The target is the bacterial ribonuclease VapC.

Target sequence: MSRIFWDTNLFIYLIEEYGELSERVVALRRRMLSRNDQLYTSALTLGEVLVKPTELGREALRREYEAAISAGAIVIPFDVDAARIYAGIRRNREIRPPDAIQLACAVRARVDLFITNDDRLSEKTIPGIQFVTSLGKSFL

Starting nanobody, numbered sequentially along the chain: QVQLQESGGGLVQAGGSLRLSCAVSGINLGTYSTYWYRQAPGKQRELVAIINFLFQLTYADSAKGRFTISRDNTKNTVYLQMDNLKPEDTAVYYCNARKGDREYWGQGTQVTVSS

Predicted structure:
Amino acid sequence: MSRIFWDTNLFIYLIEEYGELSERVVALRRRMLSRNDQLYTSALTLGEVLVKPTELGREALRREYEAAISAGAIVIPFDVDAARIYAGIRRNREIRPPDAIQLACAVRARVDLFITNDDRLSEKTIPGIQFVTSLGKSFL
Amino acid sequence: QVQLQESGGGLVQAGGSLRLSCAVSGINLGTYSTYWYRQAPGKQRELVAIINFLFQLTYADSAKGRFTISRDNTKNTVYLQMDNLKPEDTAVYYCNARKGDREYWGQGTQVTVSS
Repeated sequence: MSRIFWDTNLFIYLIEEYGELSERVVALRRRMLSRNDQLYTSALTLGEVLVKPTELGREALRREYEAAISAGAIVIPFDVDAARIYAGIRRNREIRPPDAIQLACAVRARVDLFITNDDRLSEKTIPGIQFVTSLGKSFL
Repeated sequence: QVQLQESGGGLVQAGGSLRLSCAVSGINLGTYSTYWYRQAPGKQRELVAIINFLFQLTYADSAKGRFTISRDNTKNTVYLQMDNLKPEDTAVYYCNARKGDREYWGQGTQVTVSS
């Protein structure tokens, strides 16, 4: 049983058609459920997922996404404690602000694994997260 | 062409059980969220059960403890097991599959629960 944090793109791959990437995230989710792994994400990810249905005026779809994420994941706010962690992460200016917010929320929640689709992010060492890995390089 | 075909409805005595099936072709159901809805005569269509896009199960209050949604990915089929049926469960039951902007409905199957 692990605490596993997903960045935004993993949710997008579940709700849209991305071929092999979608298949990999489906397989990852099934494995997490069979292992009783806990899914974490940030309130920023929730907001990002809701952008498209909000822009298109699709209120029922917006509510569906919000309900699903709230039921299936622990949503971590970017609070003051996360903001302090963010400041430390941003000393490396190669880590862009949205990524630093995601990582700060993951550190705040003490997750075991952070999964992203960004191979460059997966090459970085982030204090407070044991493993940052990309979807393409995940052994899960 | 995507098709959703419900079956398993019928007439049953109160306290009985039915298992509804929704066989799906044209899409891989395992990557979709799936829903059961019902509509009683003169009523608005209401949600019964969900397998959401994160594969979590959710039930309407009226269904909790009596109904179970499940999915068999190898048969591309979603099920609704209905136990301890009551006359107020009488309705046409619809399956629905969604992914992003894509949404598909079945034609429905009638469930009638007699006292």

All structures and binding effects here are computed, not measured, and may be mistaken.

The first step applies Tyr32Ile/Asn52Ser/Gly100Gln/Asp101Pro to the starting nanobody, our initial reference. Tyr32 grazes the target's Glu17, Asn52 rests on its Ala68, Gly100 hydrogen-bonds backbone to backbone with its Ile15, and Asp101 forms a salt bridge with its Arg58. Predicted binding is greatly impaired, and the reference stands. Ser52 still meets Ala68 and Gln100 reaches the target's Leu61, but the backbone bond and salt bridge disappear. No single mutation can be blamed.

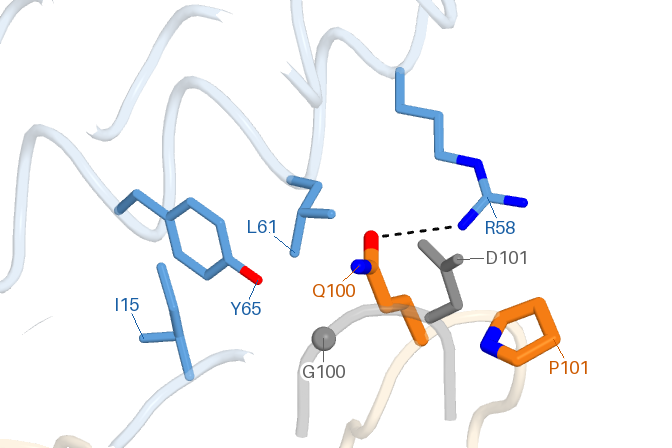
Gly100Gln and Asp101Pro near target Ile15, Arg58 and Leu61, with old side chains gray, new ones orange and target residues blue. Dashes in these pictures mark polar contacts in a single prediction; the text goes by what most predictions agree on, which may be fewer bonds.

Leu54Ala shortens a CDR2 side chain that nestles among the target's Phe11, Leu39, Ile69 and Gly72, its backbone hydrogen-bonded to target Arg29. Computed binding falls far below the reference. The mutant has no reliable docked position and is discarded. A methyl group probably cannot fill this hydrophobic pocket, which suggests that the leucine anchors the interface.

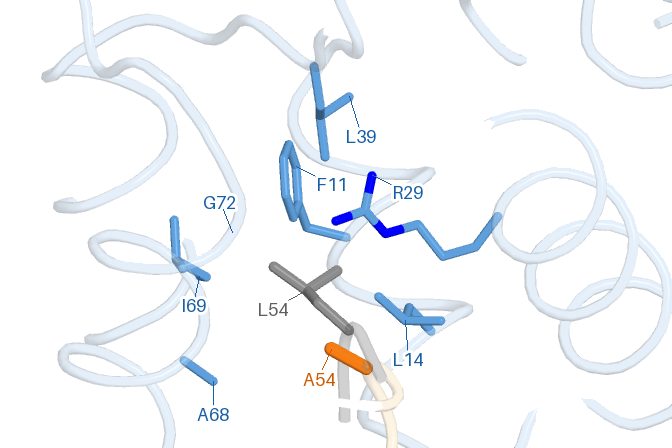
Leu54Ala amid target Phe11, Leu39, Ile69 and Gly72.

Phe55Tyr adds a hydroxyl to the neighboring ring, which lies along a target helix at Val26, Arg29, Arg30 and Leu33. Given this mutation, the model expects essentially unaltered binding, so phenylalanine stays. Tyrosine keeps these contacts except Arg29, suggesting that either ring can cover the surface.

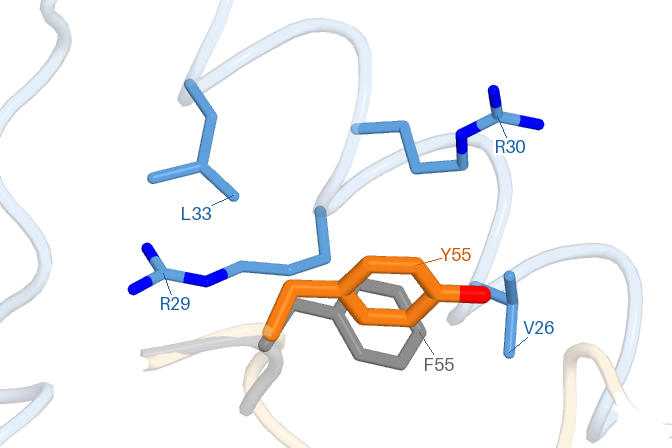
Phe55Tyr beside target Val26, Arg29, Arg30 and Leu33.

Asp101Leu replaces the CDR3 aspartate paired with Arg58 in a target loop. It leaves the predicted hold on the target tighter, and the mutant becomes the reference. Leucine packs against the target's Leu56 and Arg58. An exposed salt bridge often yields little because both charges must shed water, so covering the nonpolar part of arginine's side chain may be worth more.

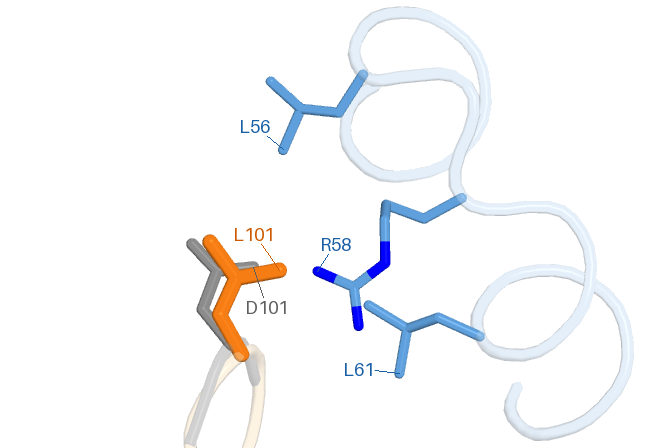
Asp101Leu beside target Leu56, Arg58 and Leu61.

Gly30Glu adds a side chain in CDR1, where the glycine backbone hydrogen-bonds to the target's Arg30. Predicted binding is preserved, and the reference is unchanged. Glutamate forms a salt bridge with Arg30 and packs on target Val26, while the binder's Phe55 loses touch with that valine. The gains and losses may cancel.

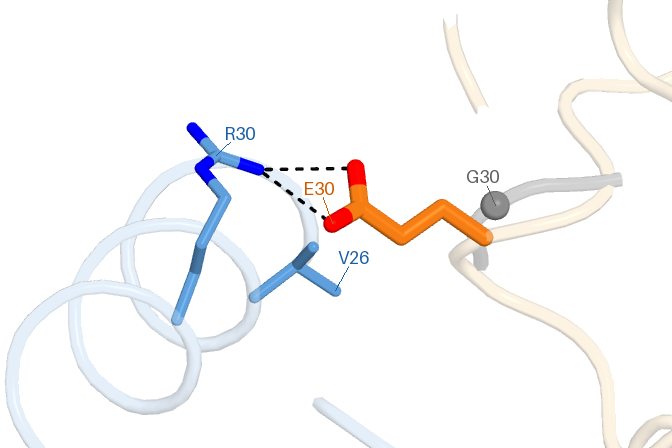
Gly30Glu beside target Val26 and Arg30.

The next step is Gly30Ala/Asn52Tyr/Gln56Asn/Gly100Val. The glycines make backbone bonds to the target's Arg30 and Ile15, Asn52 lies on its Ala68, and Gln56 touches its Gly72 and hydrogen-bonds to its Arg29. Modelled binding is down against the reference, and the set is dropped. Val100 makes broad contact, including target Pro53, Leu61 and Tyr65, and Tyr52 reaches target Glu64. However, the original hydrogen bonds give way to others, the binder's Leu101 leaves target Leu56, and its Arg98 approaches the like-charged target Arg58. These costs may outweigh the added packing.

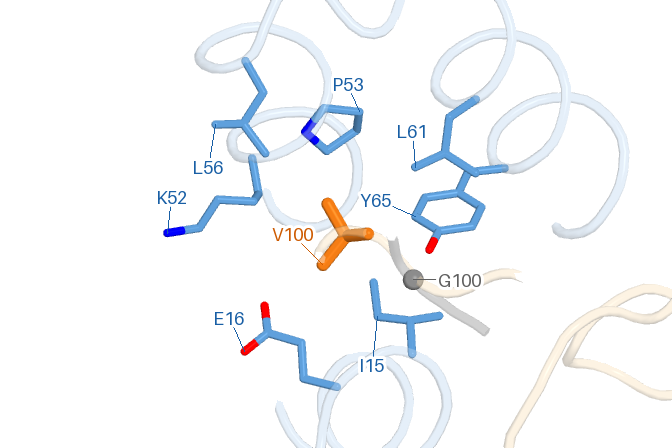
Gly100Val near target Glu16, Pro53, Leu61 and Tyr65.

In Gly30Glu/Thr31Phe/Gln56Ala/Glu103Ser, Gly30 and Gln56 start with the contacts just described, Thr31 rests on the target's Val26, and Glu103 has no lasting partner. The model expects improved binding, and all four mutations enter the reference. Phe31 spreads over the target helix at Ser22, Glu23 and Val26, while Glu30 pairs with target Arg30. Ala56 touches target Ala71, and Ser103 remains free. The binder's Asn52 gains a hydrogen bond to the target's Ala68 backbone, although Gly100 loses its bond to Ile15. Since Gly30Glu alone is neutral, the larger ring is a plausible contributor, but its effect is not isolated.

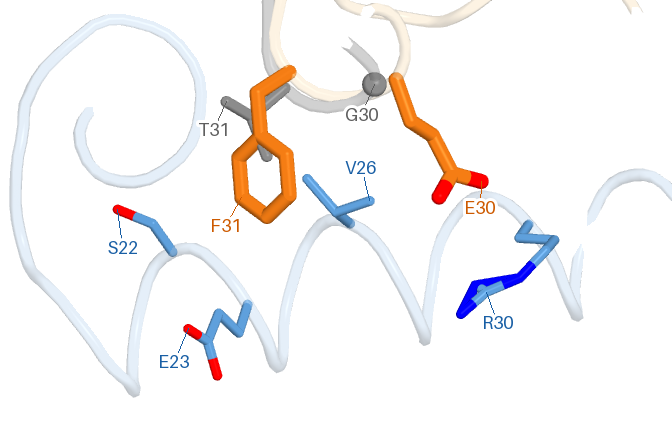
Thr31Phe and Gly30Glu against target Ser22, Glu23, Val26 and Arg30.

Phe31Ile/Tyr35Arg/Leu54Phe/Thr58Asn changes that ring, a tyrosine hydrogen-bonded to the target's Glu64, the pocket leucine, and a threonine brushing target Ala71. The predicted hold is much looser, so the reference remains. Ile31 loses target Ser22, Arg35 forms a salt bridge with Glu64, and Asn58 makes no stable contact. Phe54 occupies the pocket, but its neighbors Asn52, Phe53 and Ala56 each lose an interaction. The bulkier ring may displace CDR2, although the other mutations could share responsibility.

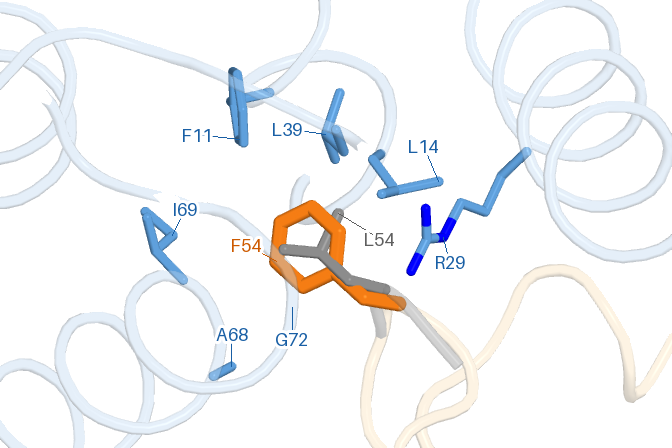
Leu54Phe amid target Phe11, Leu14, Leu39 and Ile69.

Gly100Asn alters a CDR3 residue that now only skims the target's Ile15, Leu61 and Tyr65. Computed binding is preserved, and glycine is retained. Asparagine skims the same residues, apparently finding no partner for its amide.

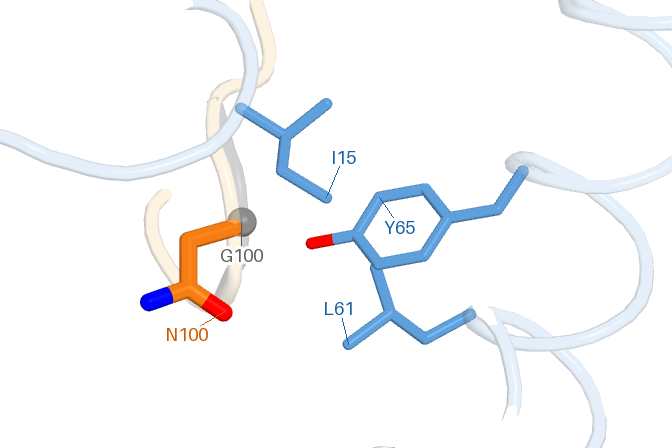
Gly100Asn near target Ile15, Leu61 and Tyr65.

Phe31Leu/Ala56Leu/Lys99Arg/Leu101Pro follows. Phe31 covers the target helix, Ala56 meets target Ala71, Lys99 lightly touches the target from Leu14 to Glu17, and Leu101 lies on target Arg58. Predicted binding is down, and none is kept. Arg99 hydrogen-bonds to the target's Ser22 and nearby backbone, and the binder's Leu56 adds target Gly72. But Leu31 loses target Glu23, and Pro101 scarcely reaches Arg58. The lost packing may matter more than the new polar contacts.

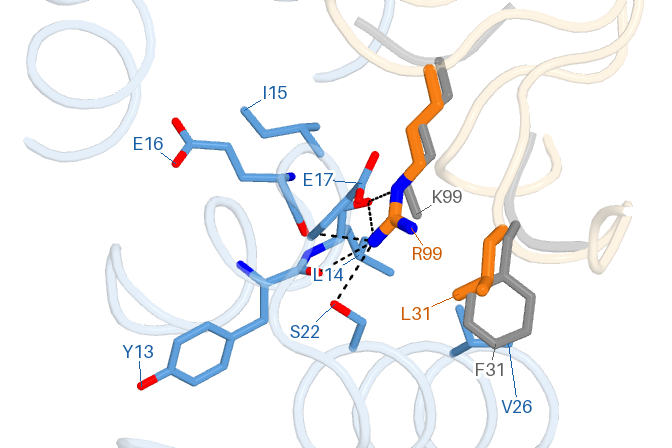
Lys99Arg and Phe31Leu near target Tyr13, Leu14, Glu16, Ser22 and Val26.

Ser33Tyr enlarges a CDR1 residue that just reaches the target's helical Glu64. The model expects sharply diminished binding, and serine stays. Tyrosine packs on target Glu64 and Ala68 and hydrogen-bonds to the Glu64 backbone. These contacts do not explain the loss, though the ring may be hard to accommodate so close to the helix.

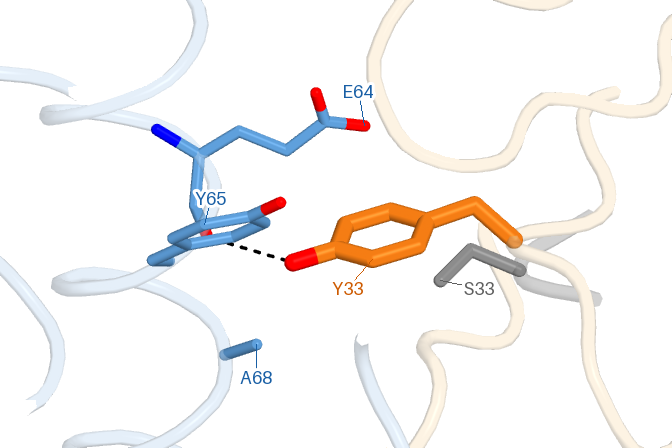
Ser33Tyr beside target Glu64, Tyr65 and Ala68.

Gly100Lys puts a positive charge at the position skimming target Ile15, Leu61 and Tyr65. It leaves the predicted hold about as it was and is not adopted. Lysine forms a salt bridge with Glu16 in a target loop, where the cost of desolvating and ordering its flexible chain may offset the attraction.

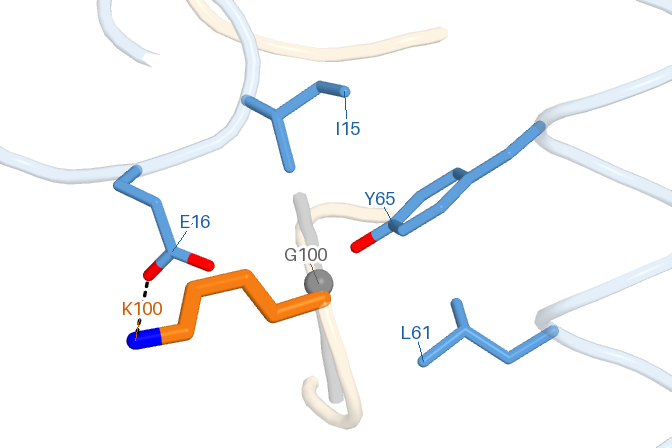
Gly100Lys near target Ile15, Glu16, Leu61 and Tyr65.

Lys99Thr shortens the CDR3 side chain in light contact with the target's Leu14, Ile15, Glu16 and Glu17. Predicted binding is impaired, so lysine remains. Threonine no longer reaches the glutamates, and the binder's Phe53 loses target Ile69. A long cation may suit this acidic loop even without a steady salt bridge, although arginine does not rescue the combination that contains it.

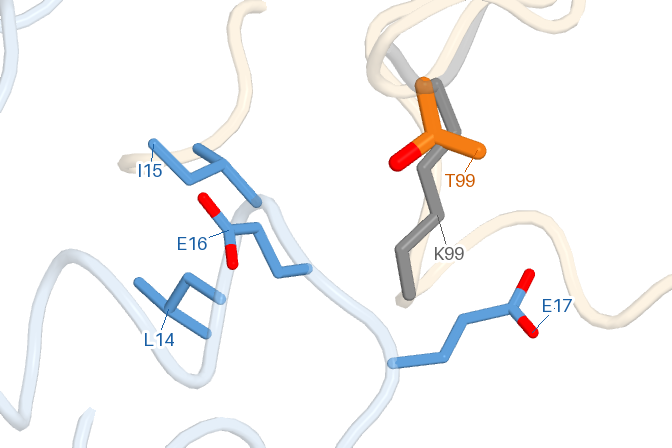
Lys99Thr near target Leu14, Ile15, Glu16 and Glu17.

Leu101Ile moves the branch point of the side chain resting on the target's Arg58. Modelled binding is flat, and leucine is kept. Isoleucine packs on the same arginine, suggesting that nonpolar bulk matters more here than exact shape.

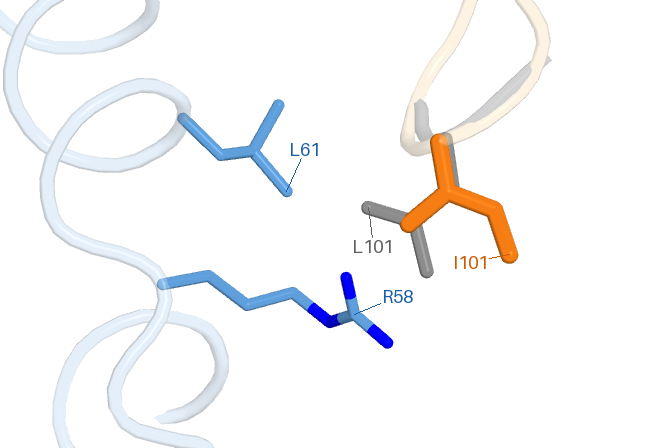
Leu101Ile beside target Arg58 and Leu61.

Arg98Lys exchanges cations at a CDR3 position in marginal contact with the target's Glu64. Expected binding is essentially unaltered, and the reference stands. Lysine's contact is equally slight, so the choice of cation probably matters little.

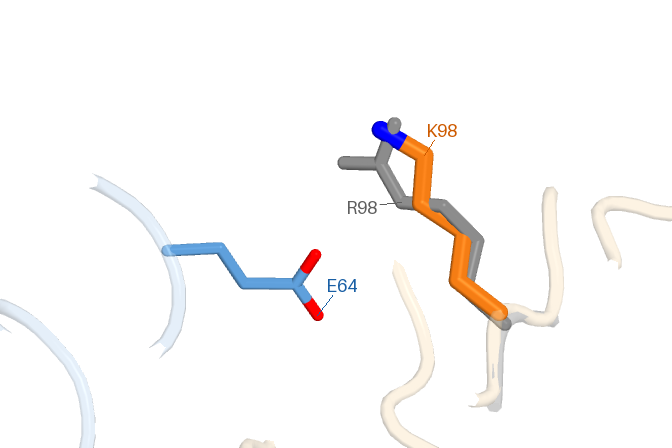
Arg98Lys near target Glu64.

The best design carries Gly30Glu/Thr31Phe/Gln56Ala/Asp101Leu/Glu103Ser. Its interface is modelled with confidence, and it is predicted to bind far better than the starting nanobody.

Final sequence: QVQLQESGGGLVQAGGSLRLSCAVSGINLEFYSTYWYRQAPGKQRELVAIINFLFALTYADSAKGRFTISRDNTKNTVYLQMDNLKPEDTAVYYCNARKGLRSYWGQGTQVTVSS

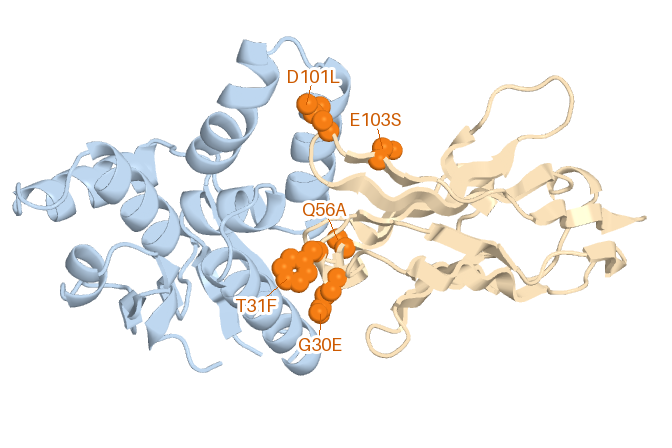
The final complex, with the target pale blue, the binder pale orange and mutated side chains as orange spheres.

For this target, the predictions favor a hydrophobic CDR2 at the center of the interface. Leu54 fills the pocket formed by the target's Trp6, Phe11, Leu39, Ile69 and Gly72. Beside it, Phe53 covers target Leu14, Ile15 and Tyr65, and an aromatic ring at binder position 55 lies over target Arg29, Arg30 and Leu33. The binder's Asn52 and Tyr35 supply hydrogen bonds to the target's Ala68 backbone and Glu64.

Around this center, the predictions favor leucine or isoleucine at binder position 101 against target Arg58, lysine at 99 near the acidic loop, and a small residue at 33. Phe31, Glu30 and Ala56 are favored as part of a set, with no individual benefit established. Binder position 100 tolerates asparagine or lysine without gain.

The changes to avoid are shrinking Leu54, placing a bulky ring at 33 and shortening Lys99 to threonine. Phenylalanine at 54 and proline at 101 are suspect, though tested only in combinations. Added salt bridges alone bring no predicted advantage at 30 or 100, and the clearest gain from a single mutation comes from trading one for nonpolar packing.